Q: How does a small protein grip a site that mixes exposed strand backbone, which needs hydrogen-bond partners, with greasy side chains that need cover from water? The target is a barstar (barnase inhibitor) domain-containing protein from Actinomycetes.

Target sequence: MIGWVESGLTARTVRGRKMHTLQGLFDEFAAALQFPLYFGENEDAFNECIAELETLPAGEGYVVTITEPDQVLADAGDEPLGWLARSLESAAEEWAQPVELGEWWDRPAVPFHVVLAGARHVIELAARRWSSAGATPVPFEQA

Starting 71-residue minibinder: SSPTIFYINLEKLKKYLTPEEYEKVKRATERGEIEELALLARKLREAAKKGDEEAARILKWLKEIWPGIDQ

Folding the sequences together gives this model.
Amino acid sequence: MIGWVESGLTARTVRGRKMHTLQGLFDEFAAALQFPLYFGENEDAFNECIAELETLPAGEGYVVTITEPDQVLADAGDEPLGWLARSLESAAEEWAQPVELGEWWDRPAVPFHVVLAGARHVIELAARRWSSAGATPVPFEQA
Amino acid sequence: SSPTIFYINLEKLKKYLTPEEYEKVKRATERGEIEELALLARKLREAAKKGDEEAARILKWLKEIWPGIDQ
């Protein structure tokens, strides 16, 4: 049974093995999260799209699952991974703020979560690498 | 800032699952099918009913991220 789909959350998966480079990351996110066709394939465009997600079903929130998270931007170095982590955190902050301008595109605040998924050794490698890049991944059982 | 990026440490959760159940959850997690954690959530609910406070904390957190996952 798909419990979180019934709660109105939208879940999408991106695969680290497809995202060794920035171009691969842009391609994988654009496909999984349905970025618009005019997506400019640069960091600023990515930040805008991840905070808008207008092509996805309107709902009560988003979960982005990243598999093989140890491989994300493995060919691009730690600086781009740090940028990615900050972009995801910024998107979550933007989604946590309602838009209340009196316009047709107003929206409530909704959760935006990122889950690093994989076997134990993959998760251990990813947690270390993402932390070294400046992220603060948290084991979900320590809430 | 509030946590946004999470990971799942299945080894700490293995005690709530039979070996067969653990393999199902492990495979689903490795494939990014996180919504399939409903089995784990229900096991945590049963453990929490028996007084396992760690299970209760984990379940509360899981439900905050995925409302309804244990139903």

A: The binder's strand pairs with target V114 and L116 on one side and V138 and F140 on the other, while its helices cover nearby side chains. All structures and outcomes here are computed predictions, not measurements. Each candidate is compared with the parent sequence, the best design so far.

Q: Could T4I/L13K boost affinity?

A: No, predicted binding falls sharply. Binder T4 originally meets target E89, A92 and V114, and binder L13 covers target F140. The candidate cannot be placed reliably, so its contacts are unknown.

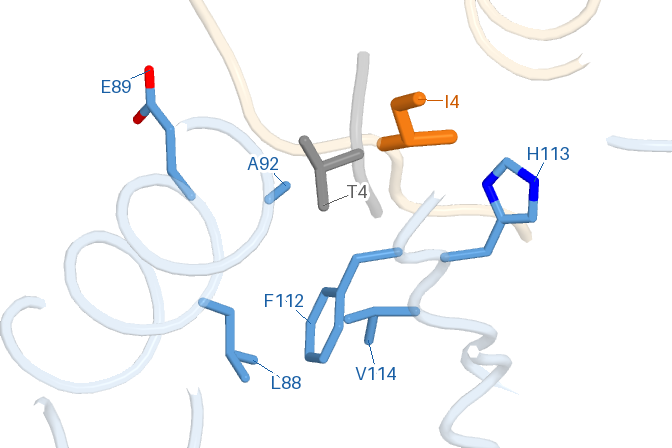
T4I near target E89, A92 and V114, with the old side chain gray, the new orange and the target blue. Dashes in these pictures mark polar contacts in a single prediction; the description keeps to bonds found in a majority of the models.

Q: Would swapping the parent sequence for I34F/I65V/W66F/G68Q improve our hit?

A: Yes, a predicted improvement, and it carries forward. Binder F34 keeps the old contacts, V65 and F66 reach target F140, and binder Q68 meets target L9. Broader hydrophobic coverage may explain the gain.

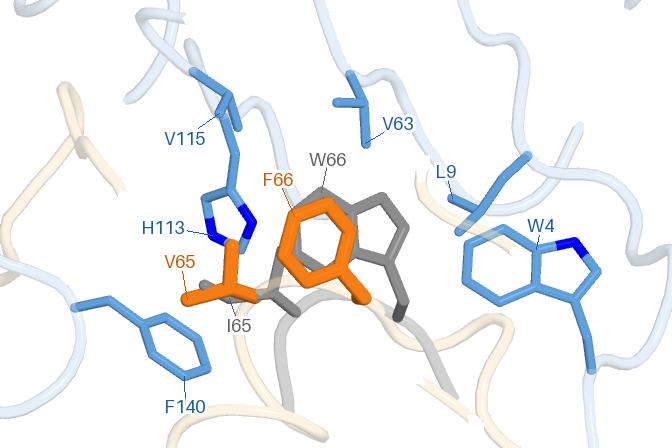
I65V/W66F near target W4, H113, V115 and F140.

Q: How would F6I/F34K change the interaction?

A: It would likely weaken it. Binder I6 preserves strand pairing, but position 34 leaves target W4, T65 and V115, and the binder shifts. Lysine probably suits that largely nonpolar patch poorly.

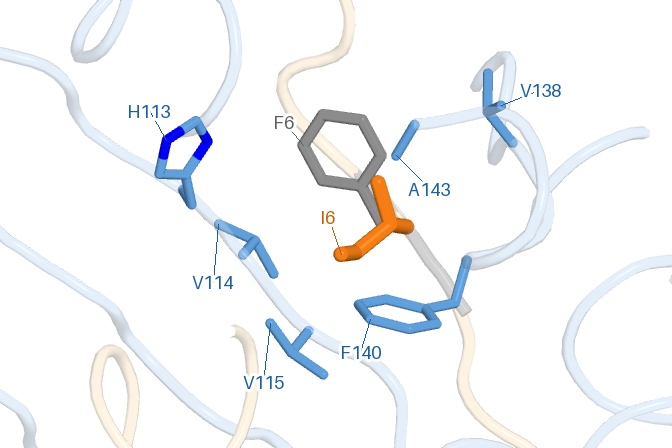
F6I near target H113, V114 and V115.

Q: Is F6I/N9S/I58K/W61S beneficial, detrimental or neutral?

A: Neutral, as modelled, so the parent sequence stays. Binder positions 58 and 61 disengage, while I6, in a shifted pose, reaches target W4, F140 and A143, perhaps compensating.

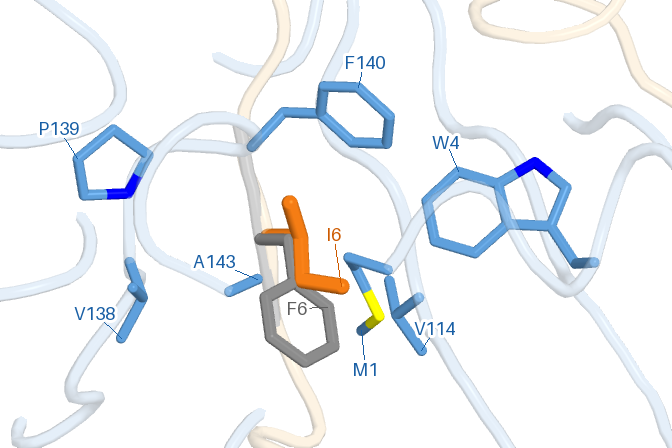
F6I near target W4, F140 and A143.

Q: Would I8K/R45V/E64K/Q68I hurt how this binder sticks?

A: Yes, it's predicted to hurt badly, leaving no trustworthy pose. Binder I8 lies near target L116 and F140, where a charge may be costly, though the substitutions cannot be separated.

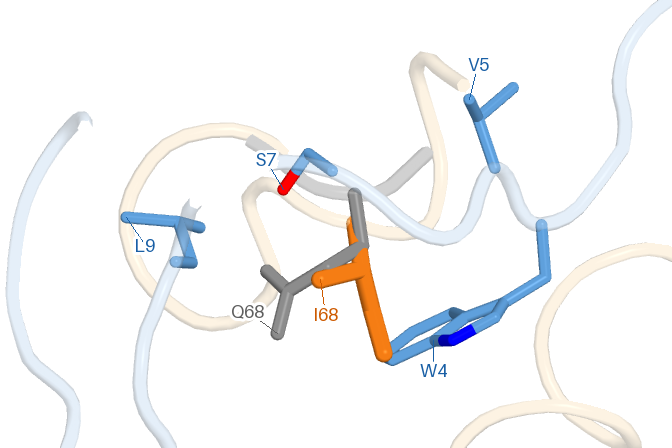
Q68I, overlaid on the parent's pose, near target W4 and L9.

Q: Does T29F/V65I hold onto the target as well as before?

A: Yes, and far better in the prediction, becoming the parent sequence. Where threonine only grazes the target, binder F29 rests against target T65 and A117 and hydrogen-bonds through its backbone to T13. Binder I65 meets target V63, and binder I8 gains backbone pairing with target L116 and G118. Fuller packing and longer pairing plausibly both contribute.

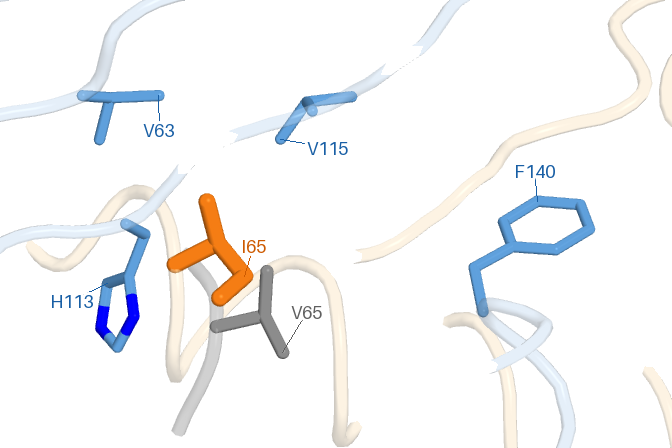
V65I near target V63 and H113.

Q: Could F6V/Y7I/N9W/E30F boost binding?

A: No, it likely reduces it greatly. Binder position 7 loses side-chain contact with target V138 and P139, and binder position 9 loses its hydrogen bond to target R120. The strand stays paired but may fit less snugly.

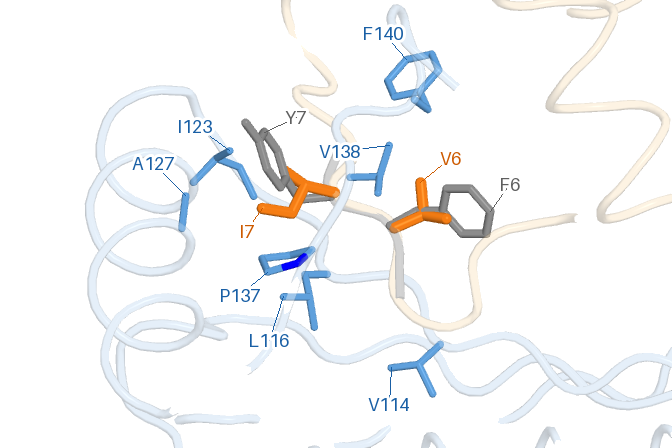
F6V/Y7I near target L116, I123, P137 and F140.

Q: Would switching to F34I/R42A be an improvement?

A: No, a large predicted setback. Binder position 34 gives up target R12 and T65, and binder position 42 loses its hydrogen bond to target I2. Either loss could matter.

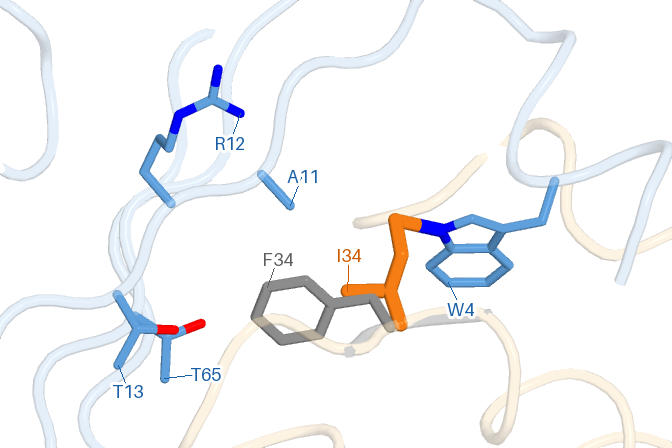
F34I near target W4, A11, R12 and T65.

Q: What would I5V/I58L do to the interaction?

A: It is expected to weaken it. Binder L58 retains target F140 and E141, but the binder's shorter V5 misses target W130, suggesting an underfilled pocket.

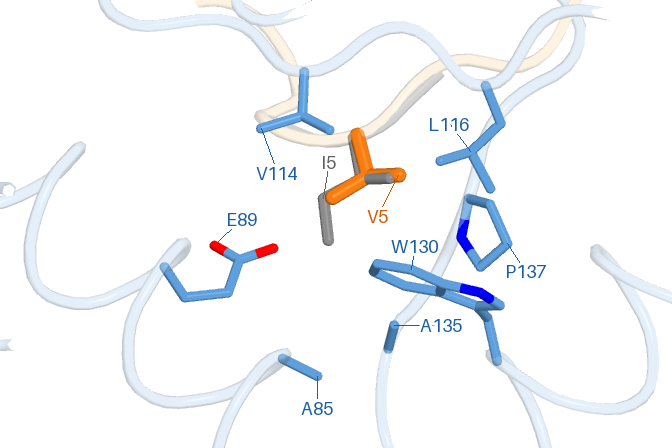
I5V near target L116, W130 and P137.

Q: Which label fits E54N/Q71W: beneficial, detrimental or neutral?

A: Detrimental, strongly so in the model. Removing binder E54 should ease repulsion from target E141, but binder W71 loses glutamine's hold on target M1 and I2, and binder K12 and L13 leave target F140.

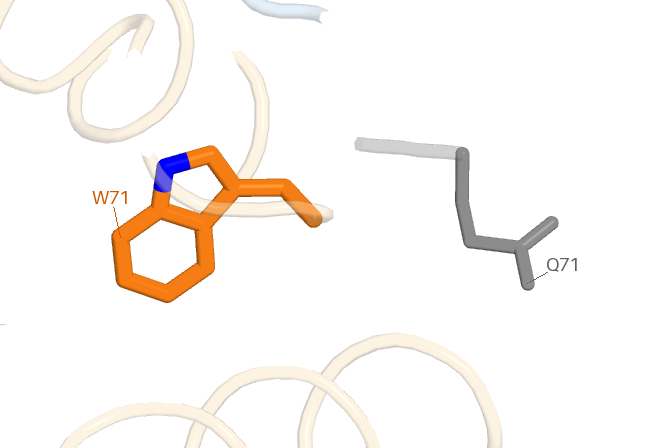
Q71W, with the old binder overlaid on the new pose and no target residue close enough to draw.

Q: Would Y7F/R57P/I69L/D70P hurt binding?

A: Yes, the predicted harm is large. Binder F7 and L69 keep their contacts, while the prolines lose hydrogen bonds to target E141 and G3. Proline, lacking a backbone NH, may also strain the binder's helix at 57.

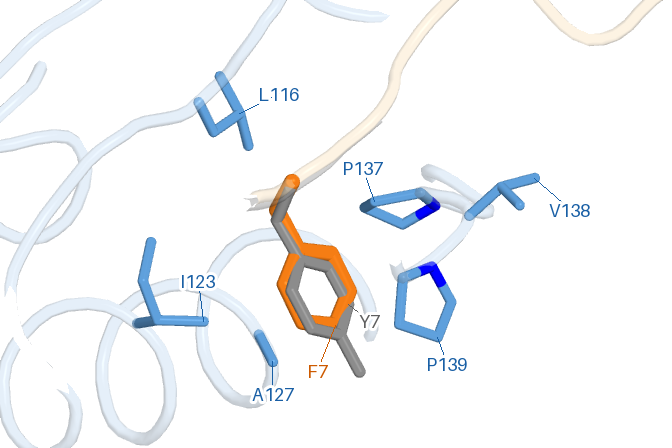
Y7F near target I123, A127 and P137.

Q: Does N9Q/E30I/Q68M/Q71K hold on equally well?

A: No, it likely holds far less well. Binder positions 9, 68 and 71 lose hydrogen bonds to target backbone at R120, V5, L9 and M1, which new packing apparently cannot replace.

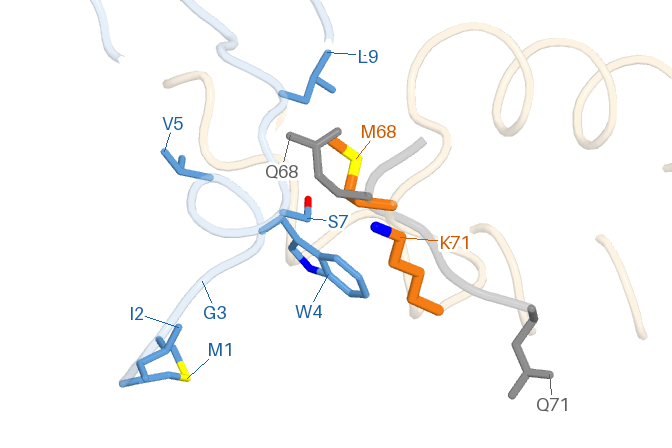
Q68M/Q71K near target M1, V5 and L9.

Q: Could F29Y/I58A raise affinity?

A: No, computed binding drops steeply. Binder Y29 hydrogen-bonds to target L116, the pose moves, and binder I8 loses its strand pairing. The added hydroxyl may compete for that backbone, though binder A58 also abandons target F140 and E141.

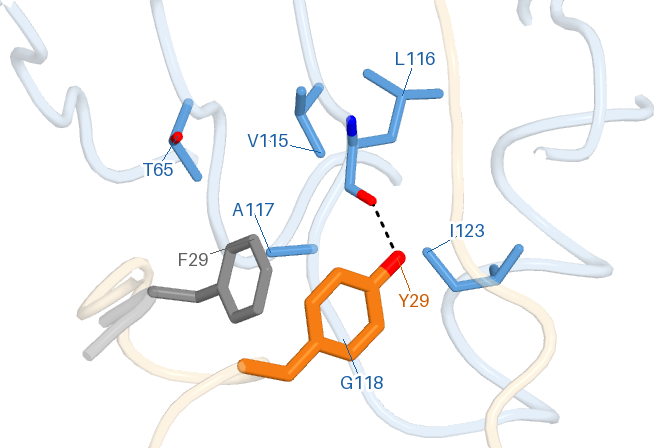
F29Y near target L116, A117 and G118.

Q: Would adopting F6I/F29V improve our hit?

A: No, a predicted setback. Binder I6 stays paired, but V29 only skims target A117 and loses T13 and T65, perhaps because valine is too short.

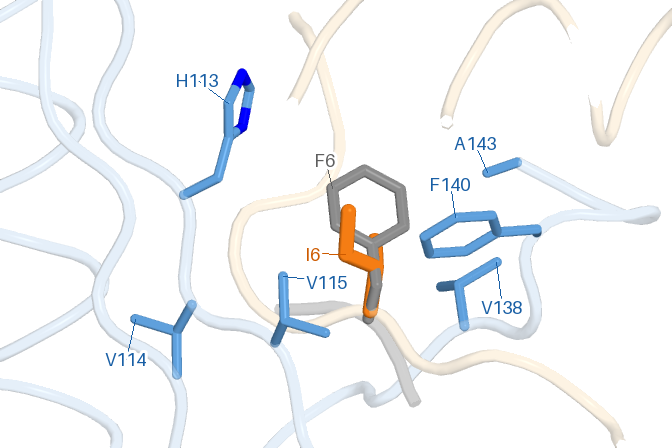
F6I near target V114, V115 and F140.

Q: How would F34I/W61A alter the interaction?

A: It would likely strengthen it, and both substitutions are kept. Binder I34 trades target W4, R12 and T65 for L9, retaining A11. Binder A61 keeps only target F140, which binder F6 now also reaches. Removing tryptophan may permit repacking; F34I's earlier showing alongside R42A suggests that context matters.

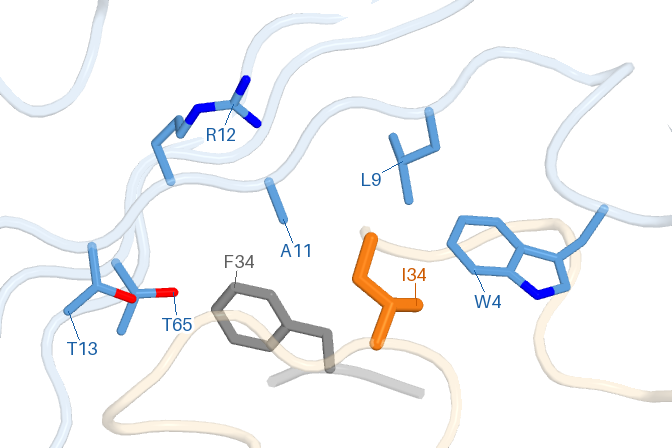
F34I near target W4, L9 and A11.

Q: Is E11M/I34V/I58K/Q68F beneficial, detrimental or neutral?

A: Severely detrimental, by prediction. The replaced residues touch target A119, L9, F140 and S7, among others, but without a dependable new pose the cause is unclear.

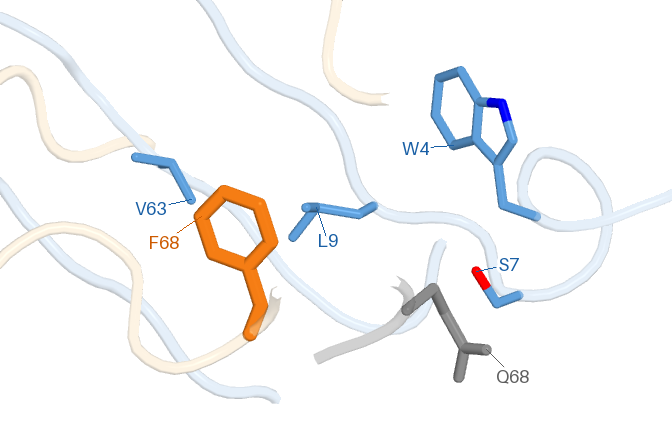
Q68F, overlaid on the parent's pose, near target S7 and L9.

Q: Would I8V/I58V/L62Y/E64D hurt the binder's grip?

A: Yes, it's expected to hurt greatly. Binder V8 loses pairing with target L116 and G118, and binder V58 leaves target F140 and E141. Binder Y62 now presses on target F140, possibly crowding its neighbors.

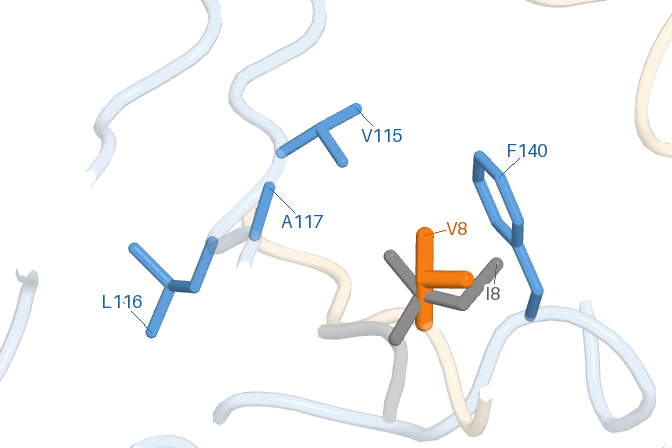
I8V near target L116, A117 and F140.

Q: Does K12Q/R31L/E35D/E54G hold on as well as the parent sequence?

A: Yes, likely about as well, and it isn't kept. Binder K12 and E54 both touch target E141, so losing attraction and repulsion together may cancel out. Binder positions 31 and 35 remain peripheral.

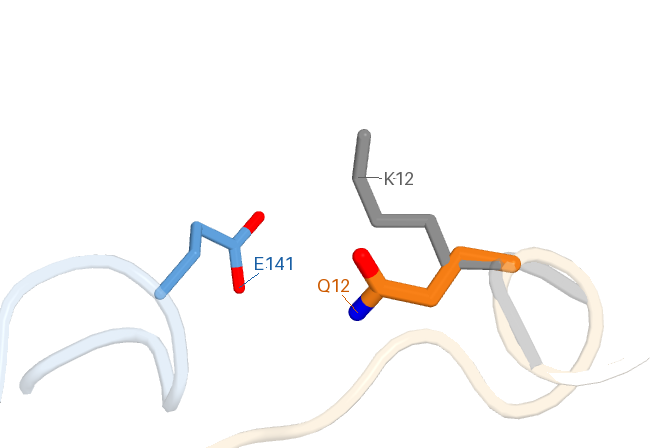
K12Q near target E141.

Q: Which design comes out best overall?

A: The F34I/W61A candidate, predicted to bind far better than the start. With binder positions 34 and 65 back to isoleucine, its net substitutions are T29F/W61A/W66F/G68Q.

Its sequence: SSPTIFYINLEKLKKYLTPEEYEKVKRAFERGEIEELALLARKLREAAKKGDEEAARILKALKEIFPQIDQ

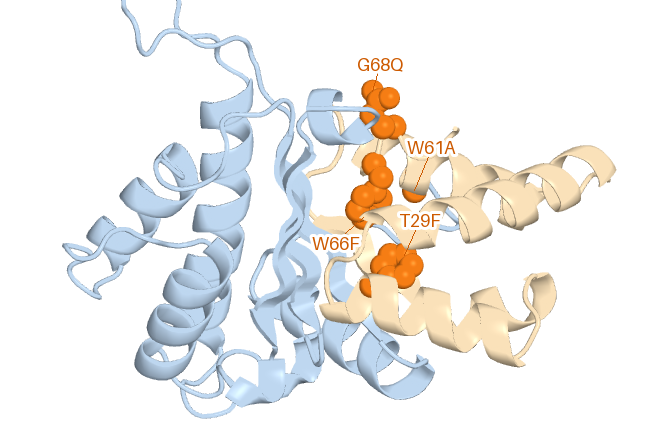
The final complex, target pale blue and binder pale orange, with side chains that differ from the start as orange spheres.

Q: What does this target want from a binder?

A: The predictions favor a strand at binder positions 5 to 9, paired on both edges. Binder I5 reaches target W130, binder F6 and I8 cover target F140, and the ring of binder Y7 lies against target I123 and P137. Polar binder N9 bonds to the backbone of target R120.

Around that strand, they favor nonpolar binder residues: isoleucine at 34, 58 and 65, phenylalanine at 66, and small alanine at 61 alongside I34. Phenylalanine is also favored at 29, although it has no steady target contact in the best design, as is glutamine at 68, beside target S7.

They disfavor candidates with lysine at binder positions 8, 13 or 34, smaller side chains at 5, 7 or 8, tyrosine or valine at 29, or prolines at 57 and 70. Because substitutions come in groups, each preference remains an inference.